# Editing a helical minibinder against an Actinomycetes PIN domain protein

A tryptophan, set on a helix among aspartates and arginines, was the most distinctive residue of the binding site. The target was a PIN domain-containing protein from Actinomycetes, possibly a single domain of it, and the binder was a two-helix design of 63 residues. Every structure here was predicted, and every binding outcome was deduced from those models without measurement.

Target sequence: MAPEVFLDASLFMGMHSTDPSLRAAATAFFAAHLERPVVMTYEEVGRCDDYVWRFPREVQDAYYPFMDVLHSLMPIRRRAYDADVLAALPGLPSQAEELRPRDRLLLASVVAAGGELVTLNPRLTALTGLGLPVRTPGPAADRGIFPADLDKLYEQSLVLEADHAEL

Starting binder: MKKKESKDEIREFLEEHLEERKRELDRRRKHRKDRGEDDDDEDDEEIEEFFEQLIEALEKLLE

This is the structural model for those sequences.
């Protein structure tokens, strides 16, 4: 309720995961949050695209209609890195110093905002026991229900198969 | 026992990250050019704008 919910690229790409359980969990999360405010850093928005550009043009053409409509429906606020992020970096546990730079900056952004990160990034979920505001979307038996037009685009986008951990 | 990072170490980390992002933007532009795509691909343009905004934000943070 009070904490802003941050999403990262791994959660978005989780909807295309080859692991059916992760795919269902990610997709259920997005189906439940189509109209709920969420936050992404600009770097995480670009991170999805870096991954998707590895695929053939035909796969990209099937992926982007879904993602474009999803982004038009969801109230995603984009957040730039700022001085509060810099101020948060020294307060992170020393284990965060081993993170890749963009994972570390994401975590610092979440902490600086007093927010909560929902992620499928195993490098970040490994830090959950350190009191950091990081969680997974949780298990889901079913992927949930997108509106019909969005659901059609989602089904067409599934030609893209992702390993969300590679991001 | 590991010591807490100094302000200089954090600044160096940010400067190195900024330089890597600049190189990545250049690689993305080259990749798009190598695929023969022009500048009016709206998806690619939106992505490049967000990536350029990320670089701008990091440069502002380092000032």
């Amino acid at each position: 309720m009070a904490p802003e919910v941050f999403l990262d690229a791994s959660l978005f790409m989780g909807m295309h995961s080859t692991d059916p359980s992760l795919r269902a969990a990610a997709t259920a999360f997005f189906a439940a949050h189509l109209e709920r405010p969420v936050v992404m850093t600009y770097e995480e928005v670009g991170r999805c695209d870096d991954y998707v550009w590895r695929f053939p043009r035909e796969v990209q053409d099937a992926y982007y209609p879904f993602m474009d409509v999803l982004h038009s429906l969801m109230p995603i606020r984009r957040r730039a890195y700022d001085a509060d992020v810099l101020a948060a970096l020294p307060g992170l546990p020393s284990q965060a110093e081993e993170l890749r730079p963009r994972d570390r900056l994401l975590l610092a952004s979440v902490v600086a905002a007093g927010g909560e990160l929902v992620t499928l990034n195993p490098r970040l979920t490994a830090l959950t026991g350190l009191g950091l505001p990081v969680r997974t979307p949780g298990p889901a038996a079913d992927r949930g229900i997108f509106p019909a037009d969005l659901d059609k685009l989602y089904e067409q986008s599934l030609v893209l198969e992702a390993d969300h951990a590679e991001l | 026992m590991k010591k807490k990072e100094s302000k200089d170490e954090i600044r160096e980390f940010l400067e190195e990250h900024l330089e890597e992002r600049k190189r990545e933007l250049d690689r993305r532009r080259k990749h798009r050019k190598d695929r023969g795509e022009d500048d009016d691909d709206e998806d690619d343009e939106e992505i490049e704008e967000f990536f350029e905004q990320l670089i701008e934000a990091l440069e502002k943070l380092l000032e």

Each mutant was built on, and compared with, the best design so far, called the baseline.

## E37H and L61R

With E37H and L61R, predicted affinity fell. The binder's Leu61, on its second helix, had rested against target Asp82 and Leu86, whereas its loop residue Glu37 had no stable partner. The mutant could not be placed reliably. Putting a charge into a nonpolar contact was a plausible cause, though the edits were not separated.

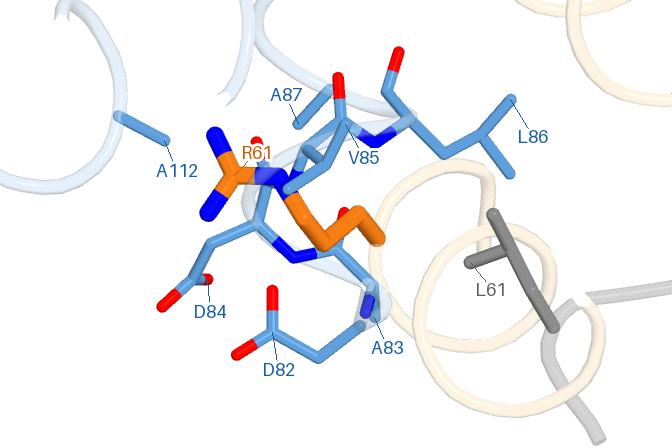
L61R near target Asp82 and Leu86, with the old side chain gray, the new one orange and target residues blue. In every panel, a dashed line is a polar contact in that particular model; the text follows the consensus of the predictions, so the two can differ.

## I47A

I47A left computed binding essentially unchanged and was not kept. Shortening this second-helix residue removed its contact with target Trp53. The binder shifted and its Glu9 met target Pro101, perhaps offsetting the loss.

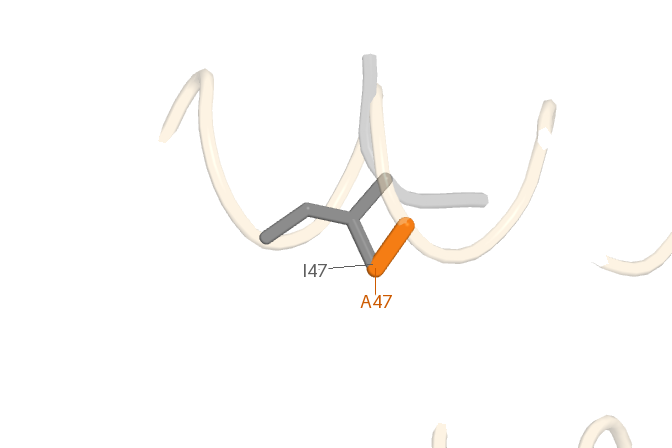
I47A on the binder, with no target residue near enough to draw.

## H31N, R32K and L61K

Together, H31N, R32K and L61K were predicted to diminish binding. On the binder's first helix, His31 had only grazed target Trp53, and Arg32 had no lasting contact. No dependable binding mode emerged. A positive side chain had again replaced the leucine beside target Leu86, suggesting, without proving, that charge was unwelcome there.

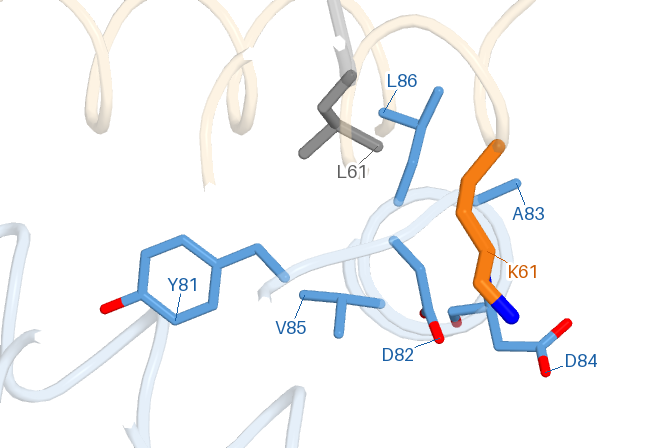
L61K beside target Tyr81, Asp82 and Leu86.

## D44Q

D44Q produced a large predicted gain and became the baseline. On the binder's second helix, Asp44 had made no consistent contact, and Gln44 merely brushed target Gln60. Binder Phe51 gained contact with target Asp50, while binder Leu61 left target Leu86. Removing a negative charge may have eased the approach to an acidic surface, but the contacts hardly explained so large an effect.

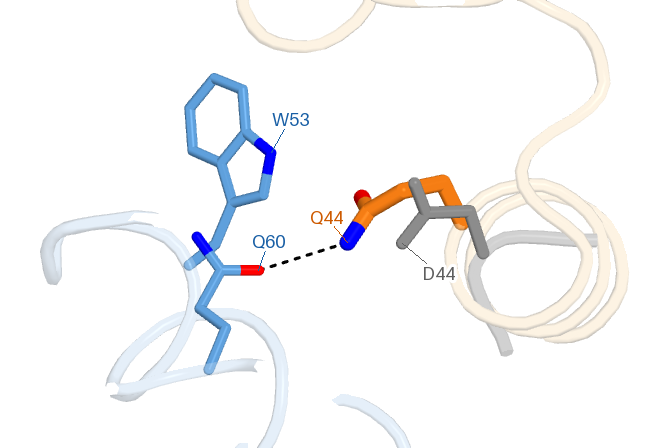
D44Q with target Trp53 and Gln60.

## D40M

Computed binding went down sharply with D40M. Neither side chain at this binder loop position engaged the target steadily, yet the pose moved. Binder Ile10 lost target Pro90 and reached Pro101 and Leu105, while binder Phe13 lost target Leu89 and Arg104. How a loop edit displaced the first helix was unclear.

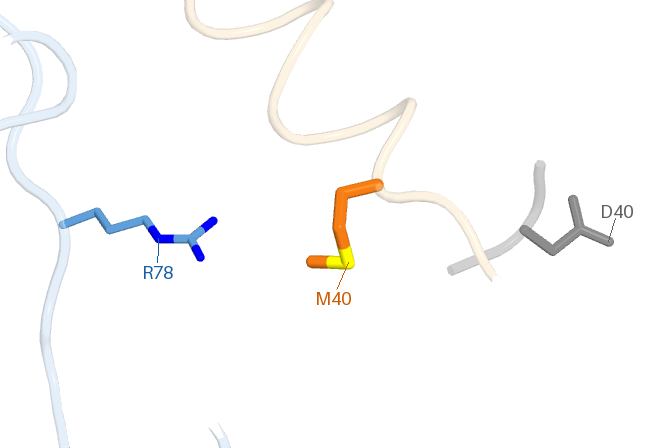
D40M with target Arg78.

## K4N, I10Y and D40M

The mutant carrying K4N, I10Y and D40M showed a predicted loss. Binder Ile10 had lain against target Leu89 and Pro90; tyrosine kept only the former and hydrogen-bonded to the backbone of target Leu86. Binder Asn4 skimmed target Glu97, and Met40 in the binder's loop stayed unpaired. In the altered pose, binder His17 lost its hydrogen bond to target Glu43. Because D40M was harmful alone, the tyrosine could not be singled out.

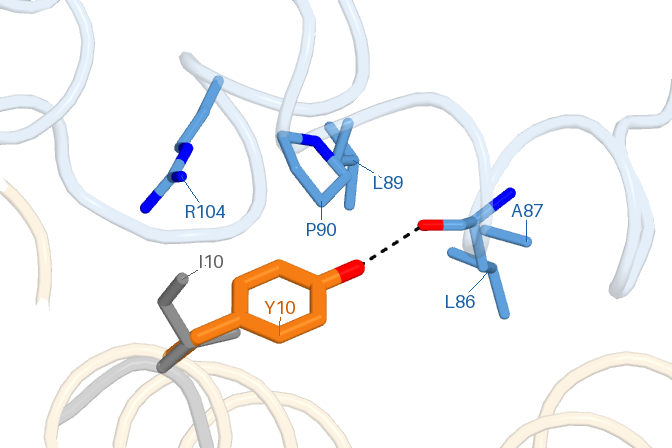
I10Y among target Leu86, Leu89 and Pro90.

## I10L and R28I

Predicted affinity fell steeply under I10L and R28I. Both changed first-helix contacts: binder Ile10 with target Leu89 and Pro90, and binder Arg28 with target Trp53. Leucine branches differently from isoleucine, and isoleucine lacks arginine's reach, so either might have spoiled the fit. The modelled complex was too uncertain to tell.

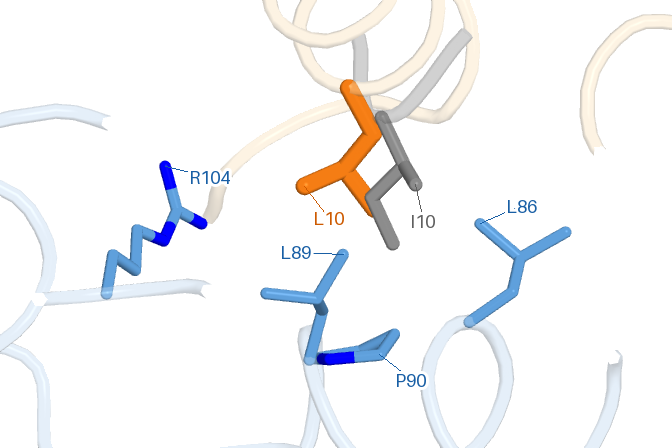
I10L near target Leu89, Pro90 and Arg104.

## H31V

H31V was predicted to diminish binding. In this baseline, binder His31 leaned on target Trp53, a contact valine did not sustain. The binder moved, drawing its Phe13 away from target Leu89 and Arg104. Histidine's flat ring probably suited the tryptophan better than a short, branched side chain.

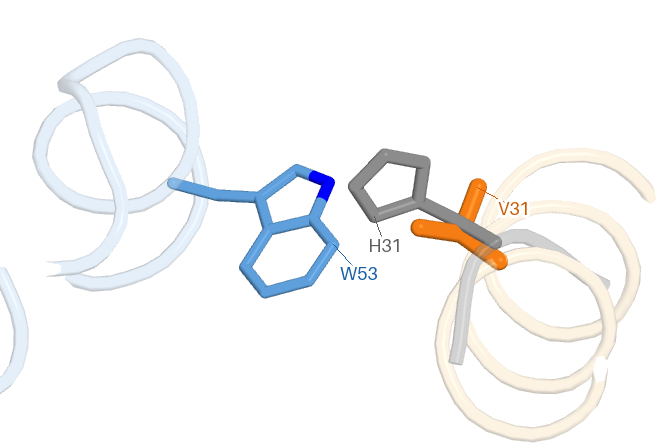
H31V beside target Trp53.

## R28L, I47L and L54I

With R28L, I47L and L54I, predicted affinity rose, and all three were carried forward. Binder position 28 gave up target Trp53. Binder position 47 kept target Asp49 and exchanged Tyr64 for Gly46, while position 54 kept target Glu43 and exchanged Tyr81 for Tyr42. Farther along, binder Ala57 met target Tyr81 and binder Leu61 regained target Leu86.

The reshaped nonpolar face may have seated the second helix better, outweighing losses that included a salt bridge from binder Arg21 to target Asp50. No single edit could be credited.

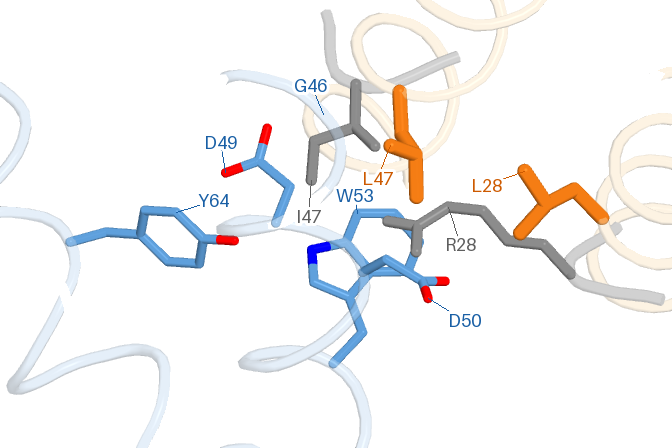
I47L and R28L with target Gly46, Asp49, Trp53 and Tyr64.

## R21Y, Q44I and A57Y

R21Y, Q44I and A57Y brought a large predicted loss, with no credible placement of the binder. In the baseline, binder Arg21 formed a salt bridge with target Glu43, binder Gln44 now touched target Trp53, and binder Ala57 sat against target Tyr81. Tyrosine could not reproduce the charge pair and may have been too bulky in place of alanine, but the contributions were inseparable.

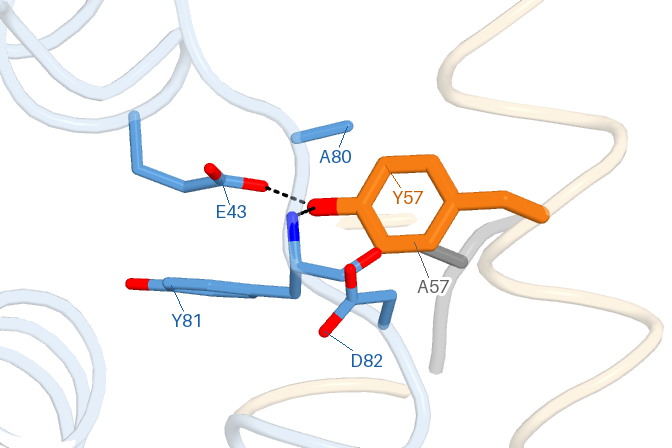
A57Y near target Ala80, Tyr81 and Asp82.

## A57L

Computed binding went down with A57L. Leucine retained alanine's contact with target Tyr81 and added Tyr42 and Ala80. Despite further new contacts elsewhere, binder Phe50 lost target Tyr42 and binder Leu61 lost target Leu86. The larger side chain seemed to gain its contacts at its neighbours' expense.

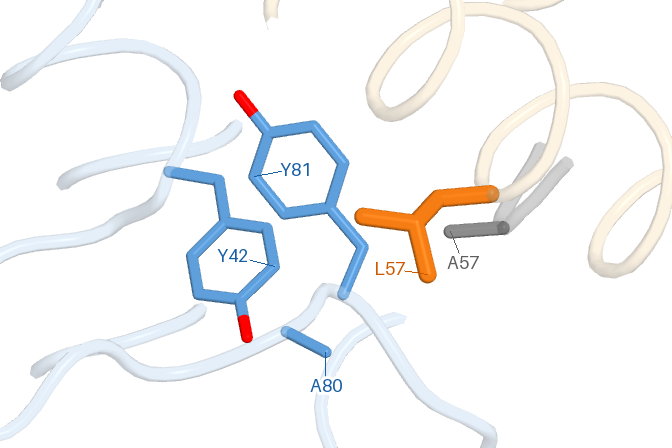
A57L with target Tyr42, Ala80 and Tyr81.

## L47M

After L47M, predicted affinity held about level, so leucine stayed. Methionine preserved the contacts with target Gly46 and Asp49 and extended to Asp50 and Trp53. Like the earlier alanine mutant, it suggested that the extent of packing at binder position 47 mattered little by itself.

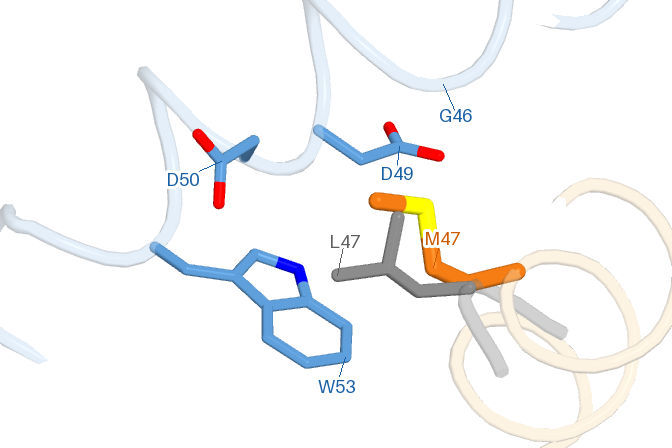
L47M alongside target Gly46, Asp49, Asp50 and Trp53.

## F13R

F13R was predicted to diminish binding severely, and the binder's position became uncertain. Its first-helix Phe13 had nestled among target Leu89, Pro101, Arg104 and Leu105. Arginine presumably sacrificed that largely hydrophobic packing while bringing a positive charge close to the target's own arginine.

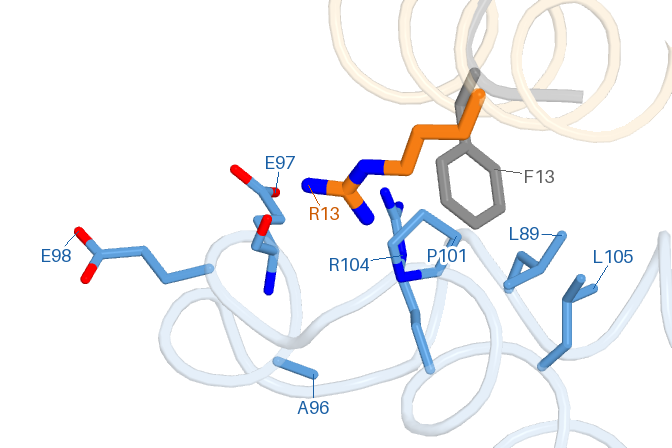
F13R amid target Leu89, Pro101, Arg104 and Leu105.

## L14W, Q44V and L47T

For L14W, Q44V and L47T, computed binding went far down, and no trustworthy complex was obtained. Binder Leu14 had lightly touched target Leu86, Leu89 and Leu105, where tryptophan may have lacked room. Binder Gln44 had contacted target Trp53, and binder Leu47 target Gly46 and Asp49. Valine and threonine branch next to the backbone and favor helices less, offering another possible cause.

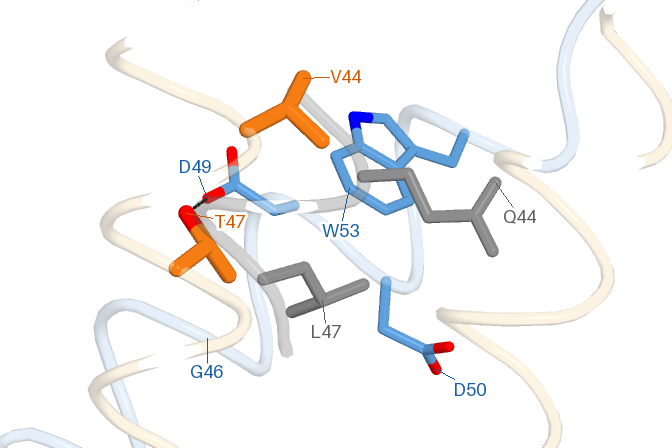
L47T and Q44V with target Gly46, Asp49 and Trp53.

## D43V and I54V

D43V and I54V were predicted to boost binding, and both entered the baseline. Binder Val43 settled against target Tyr64, which aspartate had scarcely reached, while binder Val54 kept isoleucine's contacts with target Tyr42 and Glu43. Like-charge encounters disappeared between binder Glu24 and target Asp50, and between binder Arg35 and target Arg57. Better nonpolar packing and reduced repulsion could both have helped, although neither edit was tested alone.

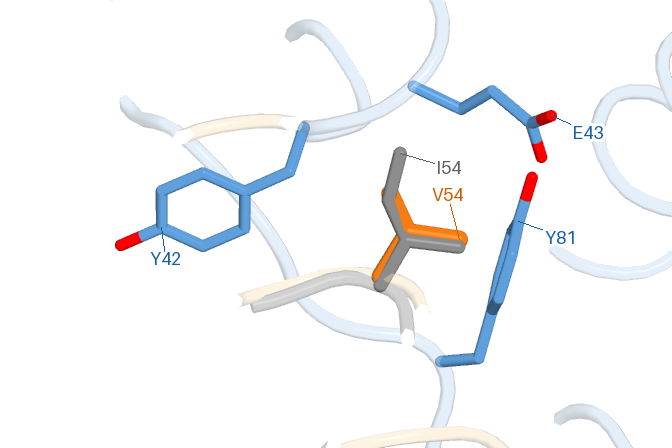
I54V near target Tyr42, Glu43 and Tyr81.

## K4N, D39Y and F50Y

The combination of K4N, D39Y and F50Y gave a large predicted loss. Binder Phe50, on the second helix, had fitted against target Tyr42, Val45, Gly46 and Arg78. Tyrosine lost the arginine and hydrogen-bonded to the backbone of target Tyr42 and Gly46 in a displaced pose. Binder positions 4 and 39 lost faint contacts with target Pro90 and Arg57, respectively. Accommodating the hydroxyl may have moved the binder, though the loop edits could also have contributed.

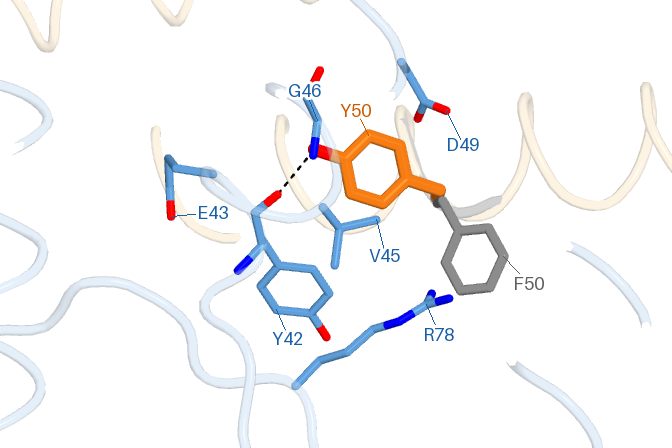
F50Y among target Tyr42, Val45, Gly46 and Arg78.

## The design with R28L, D43V, D44Q, I47L and L54V

The best design overall carried these five changes, position 54 having passed through isoleucine. Its interface was modelled with confidence, and its predicted affinity was far above that of the start.

Final binder: MKKKESKDEIREFLEEHLEERKRELDRLRKHRKDRGEDDDDEVQEELEEFFEQVIEALEKLLE

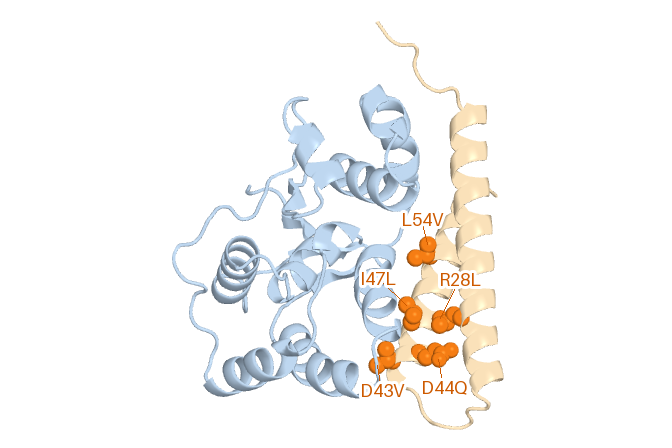
The final complex, with the target pale blue, the binder pale orange and side chains differing from the start as orange spheres.

On the binder's first helix, the predictions favored hydrophobic Ile10 and aromatic Phe13 against the target patch around Leu89. They retained the binder's polar His17 and positive Arg21 as partners for target Glu43, and binder His31 and Leu28 against target Trp53. Single edits supported Phe13 and His31 most directly.

On the second helix, the models preferred a mostly nonpolar binder face: Val43 at target Tyr64, Phe50 and Val54 at target Tyr42, and a small Ala57 with Leu58 and Leu61 at target Tyr81. Binder position 47 tolerated nonpolar side chains of several sizes, and neutral glutamine was strongly favored over aspartate at position 44.

Within the binder, the predictions argued against arginine at 13, valine at 31, methionine at 40 and extra bulk at 57. Positive charge at 61 and tyrosine at 21 or 50 also looked unfavorable, though only on the evidence of combined edits.